Target, DOPA 4,5-dioxygenase: MILRLPGLTSPPDSRQPTPMVPQESSSFMTDPASAYHAHIYFDQDSREAALTLREQVAAAFPDLEIGRFHEREVGPHPKWSCQIAFPLEAFGTLIPWLMANRGSLTIFLHPLTGDDLADHRDLACWLGREETLKLEMFGA

Starting binder, a nanobody: DVQLQESGGGLVQAGGSLRLSCAASGSISSNLVMGWWRQAPGKEREFVARIIGRSDISLADSVKGRFTISIDSAENTLALQMNRLKPEDTAVYYCFAVINDLYWGQGTQVTVSS

In silico complex, binder last:
Amino acid sequence: MILRLPGLTSPPDSRQPTPMVPQESSSFMTDPASAYHAHIYFDQDSREAALTLREQVAAAFPDLEIGRFHEREVGPHPKWSCQIAFPLEAFGTLIPWLMANRGSLTIFLHPLTGDDLADHRDLACWLGREETLKLEMFGA
Amino acid sequence: DVQLQESGGGLVQAGGSLRLSCAASGSISSNLVMGWWRQAPGKEREFVARIIGRSDISLADSVKGRFTISIDSAENTLALQMNRLKPEDTAVYYCFAVINDLYWGQGTQVTVSS
Repeated sequence: MILRLPGLTSPPDSRQPTPMVPQESSSFMTDPASAYHAHIYFDQDSREAALTLREQVAAAFPDLEIGRFHEREVGPHPKWSCQIAFPLEAFGTLIPWLMANRGSLTIFLHPLTGDDLADHRDLACWLGREETLKLEMFGA
Repeated sequence: DVQLQESGGGLVQAGGSLRLSCAASGSISSNLVMGWWRQAPGKEREFVARIIGRSDISLADSVKGRFTISIDSAENTLALQMNRLKPEDTAVYYCFAVINDLYWGQGTQVTVSS
């Protein structure tokens, strides 16, 4: 789901202010990131469900890069995981589909802005049960 | 359980048209994904097209402008209209559906002669 910038302030009456714009709102009004990761989280008990979801994504979204199926904790992830890398253009199709088809699996979703800590902490989105990430590796 | 049956394949001369159909038996959900992959002899499977619901369509670059995908939810039937066929389109075409699980049809041969 692409973030909609909350509107610029109310339009002025016709005597007009520029929407000011709160200048500090520039990050709020910037374009969304062009690339994202979604991580399918799983464990031994949900391994087969995760493989099934991975196969469905591969068949239905052939242009997406699907990472290795990690049967161990890697990076900041507190569970086993499989990464799906996708561009902004796929967000509006992929994410609603994942919401409907993930079953009980948690999906950890974040943009790629160039700031790893912000991506994983401030800009994180969770489909299902939130987990606690190992953010120390990003300087947290 | 869902079964998929493709039909409409065959032999056609280059420049011609074919319409493939894929009939789905069983219950169909509103978040249905259906589509086609194809495999030519000696090559890896290649994505052709998919549709989510009735209107979210993705086509492989190699078929854009020539192929059209649609679904008739009343009849649970997926169609692939293939126009301006080229010898490079020769392959076995496999229908797939994602309905709680991933299902594949048995394939239908399309042969395009020059």

The site comprised two helical stretches of the target, Thr52 to Ala60 and Thr93 to Asn101, and a loop from Phe61 to Asp63. The binder's CDR3 covered the first stretch with Phe96, Val98 and Leu102, while CDR1 and CDR2 reached the second. Its framework residues Trp37 and Phe47 lay against target Pro62.

All structures and outcomes here were computed, not measured. Numbering is sequential along each chain rather than by an antibody scheme, and every swap was in the binder.

## Variant 1: Asp101 and Leu102

Swapping Asp101 to Glu and Leu102 to Ile sharply lowered predicted affinity. In CDR3, Leu102 had rested on target Glu55 and Ala59, while Asp101 only grazed target Thr52 and Gln56. The variant could not be placed reliably, and neither swap could be blamed alone.

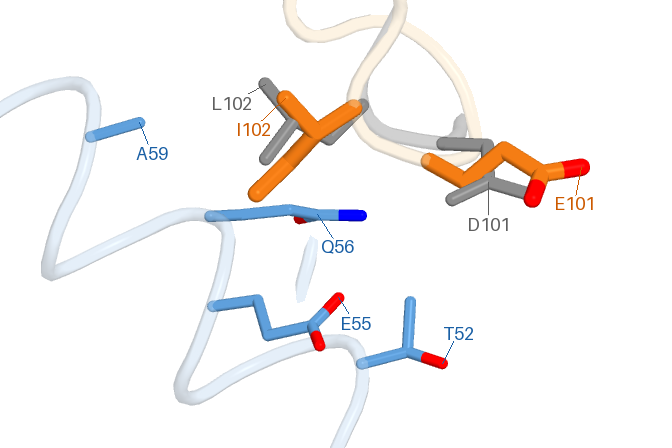
Asp101 to Glu and Leu102 to Ile overlaid on the earlier pose, with old side chains gray, new ones orange, and target Thr52, Glu55, Gln56 and Ala59 blue. These views use one predicted model apiece and draw its polar contacts as dashes; the text follows the consensus of the predictions, so the two can differ.

## Variant 2: Arg50 and Leu102

The effect of Arg50 to Tyr with Leu102 to Tyr was to reduce modelled binding greatly. Arg50, in CDR2, had hydrogen-bonded to the backbone of target Ala60. No dependable pose emerged, and a rigid ring may have fitted poorly at either position.

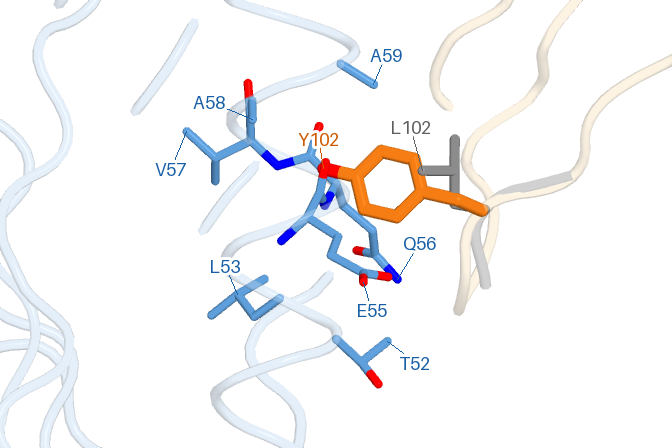
Leu102 to Tyr overlaid on the earlier pose, beside target Thr52 through Ala59.

## Variant 3: Asn31

Relative to the starting design, Asn31 to Thr was predicted to bind about the same. This CDR1 asparagine had brushed target Trp97 and Ala100. Threonine settled against Ala100, and binder Val33 gained target Ala60, but the extra packing brought no clear benefit and the swap was dropped.

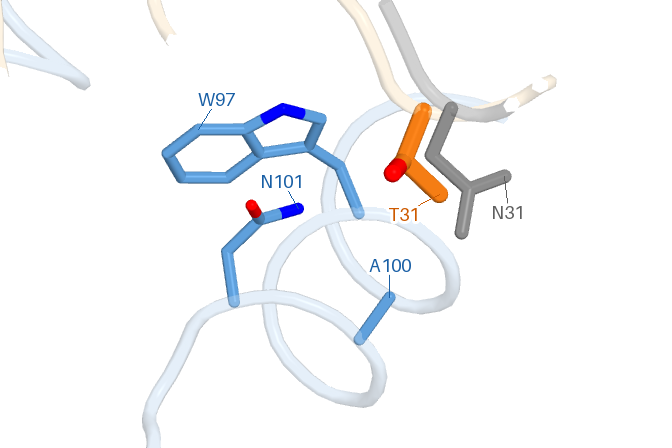
Asn31 to Thr beside target Trp97, Ala100 and Asn101.

## Variant 4: Leu102

Checked in silico, Leu102 to Ser looked like a severe downgrade. No reliable pose remained. Small, polar serine probably could not replace leucine's nonpolar packing on target Ala59 and the stem of Glu55.

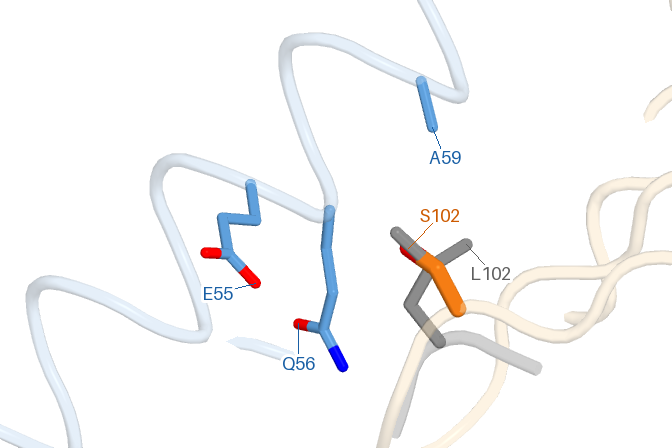
Leu102 to Ser beside target Glu55, Gln56 and Ala59.

## Variant 5: Val98 and Leu102

Swapping Val98 to Ile and Leu102 to Gln lowered computed affinity steeply. Val98 had lain against target Gln56 and Trp97, and the variant's contacts were uncertain. Another polar replacement for Leu102 was a plausible cause, though the pair did not isolate it.

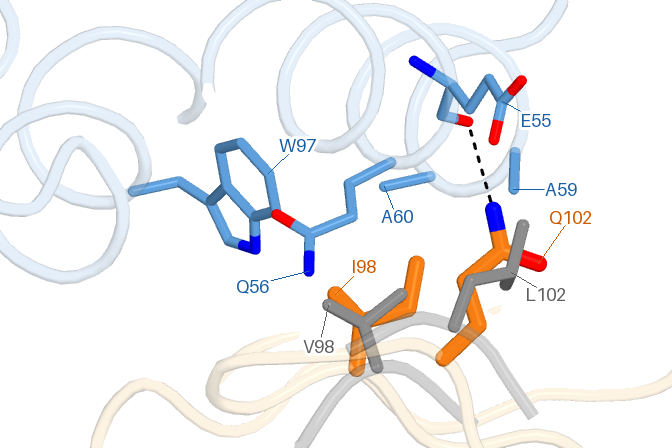
Val98 to Ile and Leu102 to Gln among target Glu55, Gln56, Ala59, Ala60 and Trp97.

## Variant 6: Val98

What Val98 to Leu did to predicted binding was reduce it greatly. The binder had no convincing placement. Leucine is hydrophobic too, but branches farther from the backbone, which suggested that shape mattered between target Gln56 and Trp97.

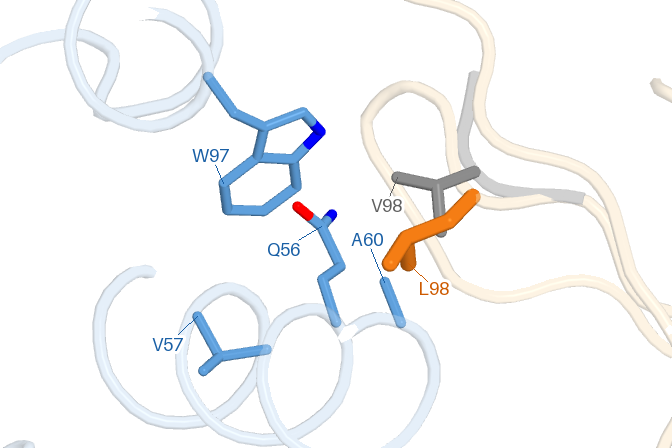
Val98 to Leu overlaid on the earlier pose, near target Gln56, Val57, Ala60 and Trp97.

## Variant 7: Leu102

Against the starting design, Leu102 to Phe was expected to bind far worse. Its pose was unresolved. A flat ring apparently could not stand in for leucine on target Glu55 and Ala59, despite being nonpolar.

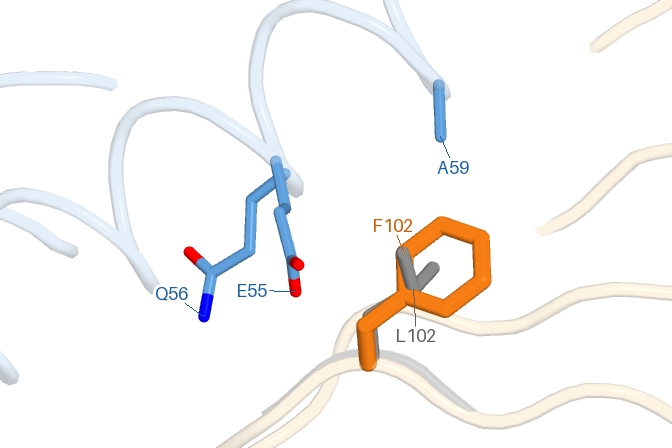
Leu102 to Phe overlaid on the earlier pose, near target Glu55, Gln56 and Ala59.

## Variant 8: Val33 and Arg54

In the calculations, Val33 to Ala with Arg54 to Leu looked like a wash. Alanine loosened CDR1's contact with target Trp97, while position 54, in CDR2, made no lasting contact either way. New packing by binder Arg50 on target Ala60 and binder Ile52 on Trp97 may have compensated. The starting design remained the best design so far.

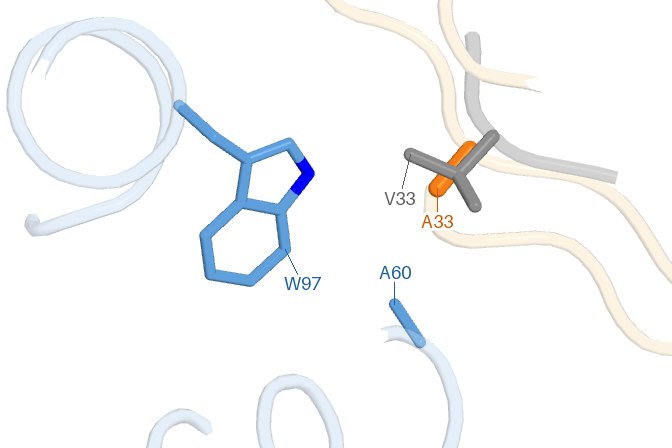
Val33 to Ala beside target Ala60 and Trp97.

## Variant 9: Ser58

Swapping Ser58 to Lys raised predicted affinity. This CDR2 serine had made no stable contact, whereas the longer, positively charged lysine lay along target Pro62 and formed a salt bridge with Asp63. These gains presumably outweighed the loss of binder Ile52's packing on target Phe61. Lys58 was carried forward.

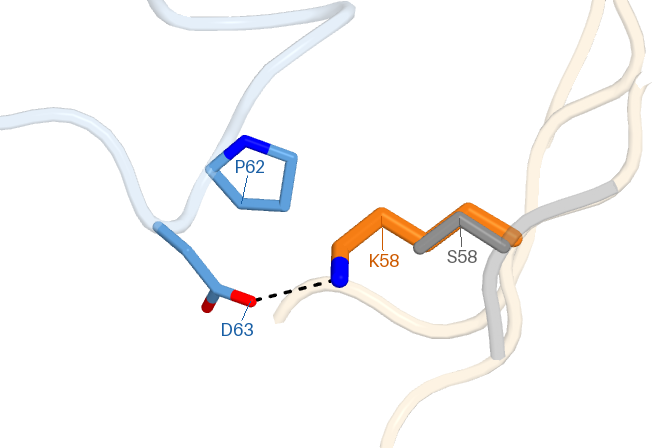
Ser58 to Lys beside target Pro62 and Asp63.

## Variant 10: Val33 and Asn100

The effect of Val33 to Phe with Asn100 to Tyr was a large fall in modelled binding. Val33 had leaned on target Trp97, and Asn100, in CDR3, had skimmed target Thr52 and Gln56. Either ring might have crowded the interface, but no trustworthy pose showed how.

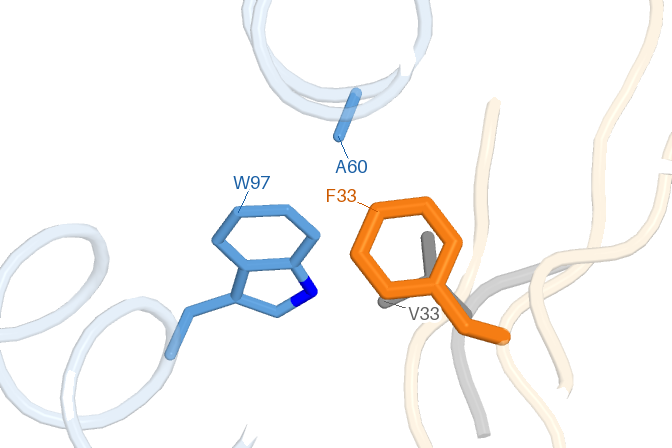
Val33 to Phe beside target Ala60 and Trp97.

## Variant 11: Ile99 and Leu102

Relative to the best design so far, Ile99 to Gln with Leu102 to Ser was predicted to bind far worse. Ile99, in CDR3, had scarcely reached target Asn101. The new contacts were undetermined, but Ser102 had already been damaging alone and could account for the loss.

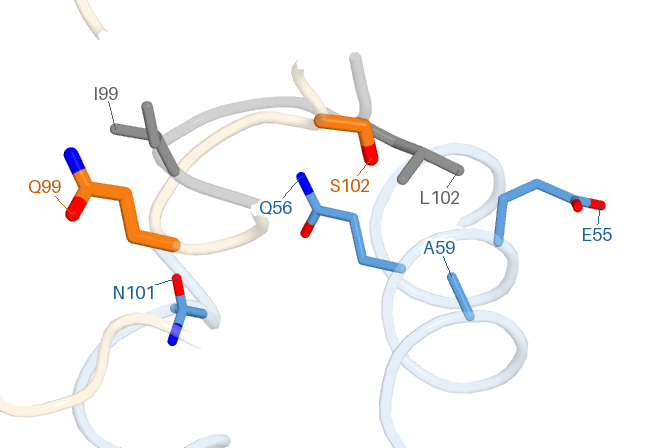
Ile99 to Gln and Leu102 to Ser with target Glu55, Gln56, Ala59 and Asn101.

## Variant 12: Lys58

Checked computationally, Lys58 to Phe came out about even. The ring gave up the salt bridge but lay against both target Pro62 and Asp63, suggesting that packing could substitute for charge pairing here. Lysine stayed.

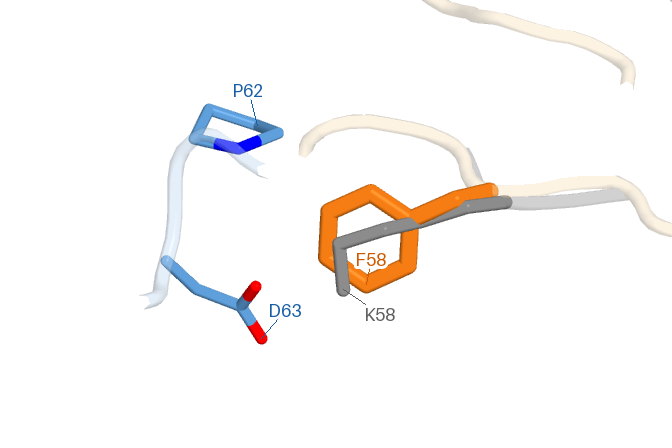
Lys58 to Phe beside target Pro62 and Asp63.

## Variant 13: Leu32

Swapping Leu32 to Ser increased computed affinity. Neither side chain held a contact with the target, but binder Asn31 gained a backbone hydrogen bond to target Trp97, and binder Val33 gained packing on target Ala60. Serine may have let CDR1 settle closer, and it was retained.

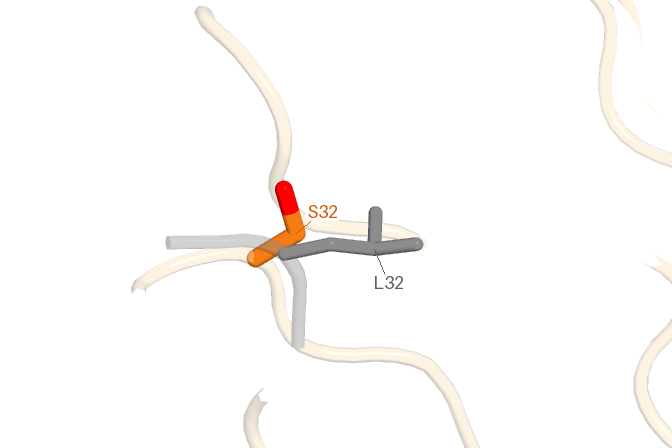
Leu32 to Ser, with no target residue near enough to draw.

## Variant 14: Val98 and Asp101

What Val98 to Ile with Asp101 to Asn did to predicted binding was improve it. By this stage Val98 packed only against target Gln56, while isoleucine, one carbon larger, also reached Trp97. Binder position 101 lost its charge but still just grazed target Thr52 and Gln56. The added packing was a plausible explanation, although neither swap was tested alone. Both were kept.

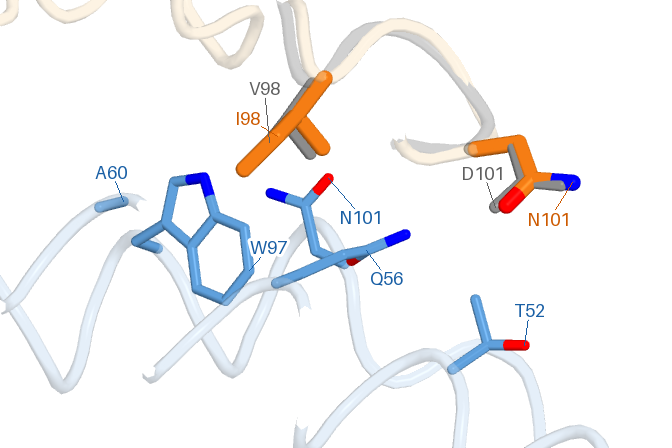
Val98 to Ile and Asp101 to Asn among target Thr52, Gln56, Ala60, Trp97 and Asn101.

## Variant 15: Ile98

Compared with the best design so far, Ile98 to Leu was expected to bind much worse. Leucine still met target Gln56 and Trp97, but binder Asn31 lost its hydrogen bond to Trp97, Val33 its packing there, and Phe96 its packing on target Ala59. Moving the branch point seemed to unsettle the surrounding interface.

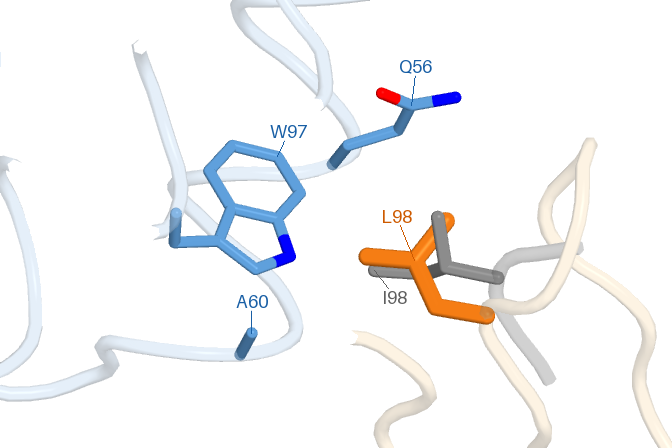
Ile98 to Leu beside target Gln56, Ala60 and Trp97.

## Variant 16: Ile52 and Asn100

In silico, Ile52 to Phe with Asn100 to Gly looked like a major downgrade. Phenylalanine turned CDR2's glancing contacts with target Phe61, Thr93 and Trp97 into packing, and glycine made a backbone hydrogen bond to target Gln56, which asparagine had only brushed. These gains did not explain the result.

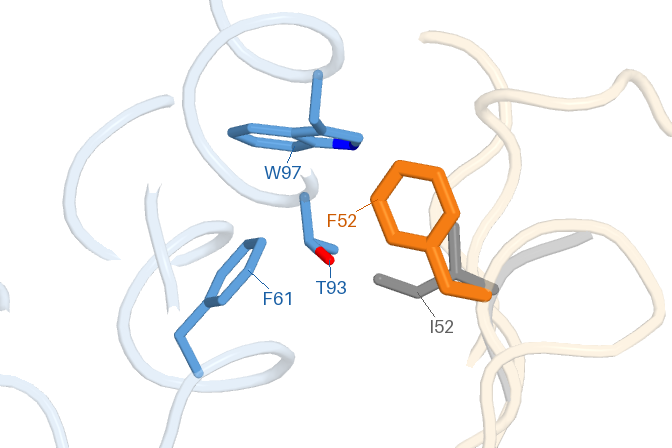
Ile52 to Phe near target Phe61, Thr93 and Trp97, with the old binder overlaid on the new pose.

## Variant 17: Arg50 and Ile52

Swapping Arg50 to Phe and Ile52 to Phe cut predicted affinity sharply. No credible pose was found. Phenylalanine's side chain could not donate arginine's hydrogen bond to target Ala60, though the second ring, replacing a lightly engaged isoleucine, may also have contributed.

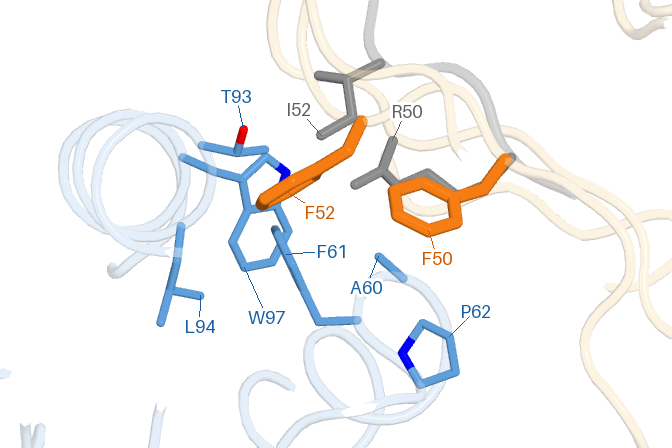
Arg50 to Phe and Ile52 to Phe overlaid on the earlier pose, near target Ala60, Phe61, Pro62, Thr93 and Trp97.

## What the target favored

The best design overall combined Leu32 to Ser, Ser58 to Lys, Val98 to Ile and Asp101 to Asn. It was predicted to bind far better than the start, through a confidently modelled interface.

Final sequence: DVQLQESGGGLVQAGGSLRLSCAASGSISSNSVMGWWRQAPGKEREFVARIIGRSDIKLADSVKGRFTISIDSAENTLALQMNRLKPEDTAVYYCFAIINNLYWGQGTQVTVSS

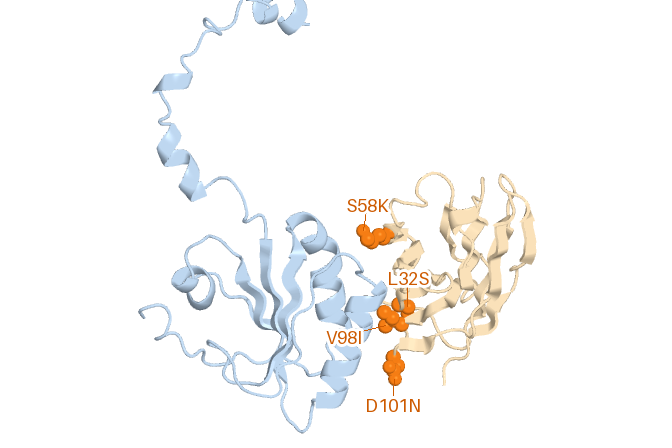
The final complex, with the target pale blue, the binder pale orange and the changed side chains as orange spheres.

The predictions favored close nonpolar packing around target Ala59, Ala60, Pro62 and Trp97, supplied by binder Val33, Trp37, Phe47, Phe96, Ile98 and Leu102. Hydrogen bonds accompanied it, from binder Trp37 and Arg50 to the backbone of target Ala59 and Ala60, from binder Asp56 to target Thr93, and from binder Asn31 to target Trp97.

In the binder, they favored leucine at 102, a beta-branched side chain at 98 (best as isoleucine, paired with Asn101), serine at 32, and a residue at 58 large enough to reach the target's loop, either lysine or phenylalanine. They disfavored leucine at 98 and every variant that replaced Leu102. Aromatic rings at 33, 50, 52 and 100 also warranted caution, although these appeared only in paired swaps.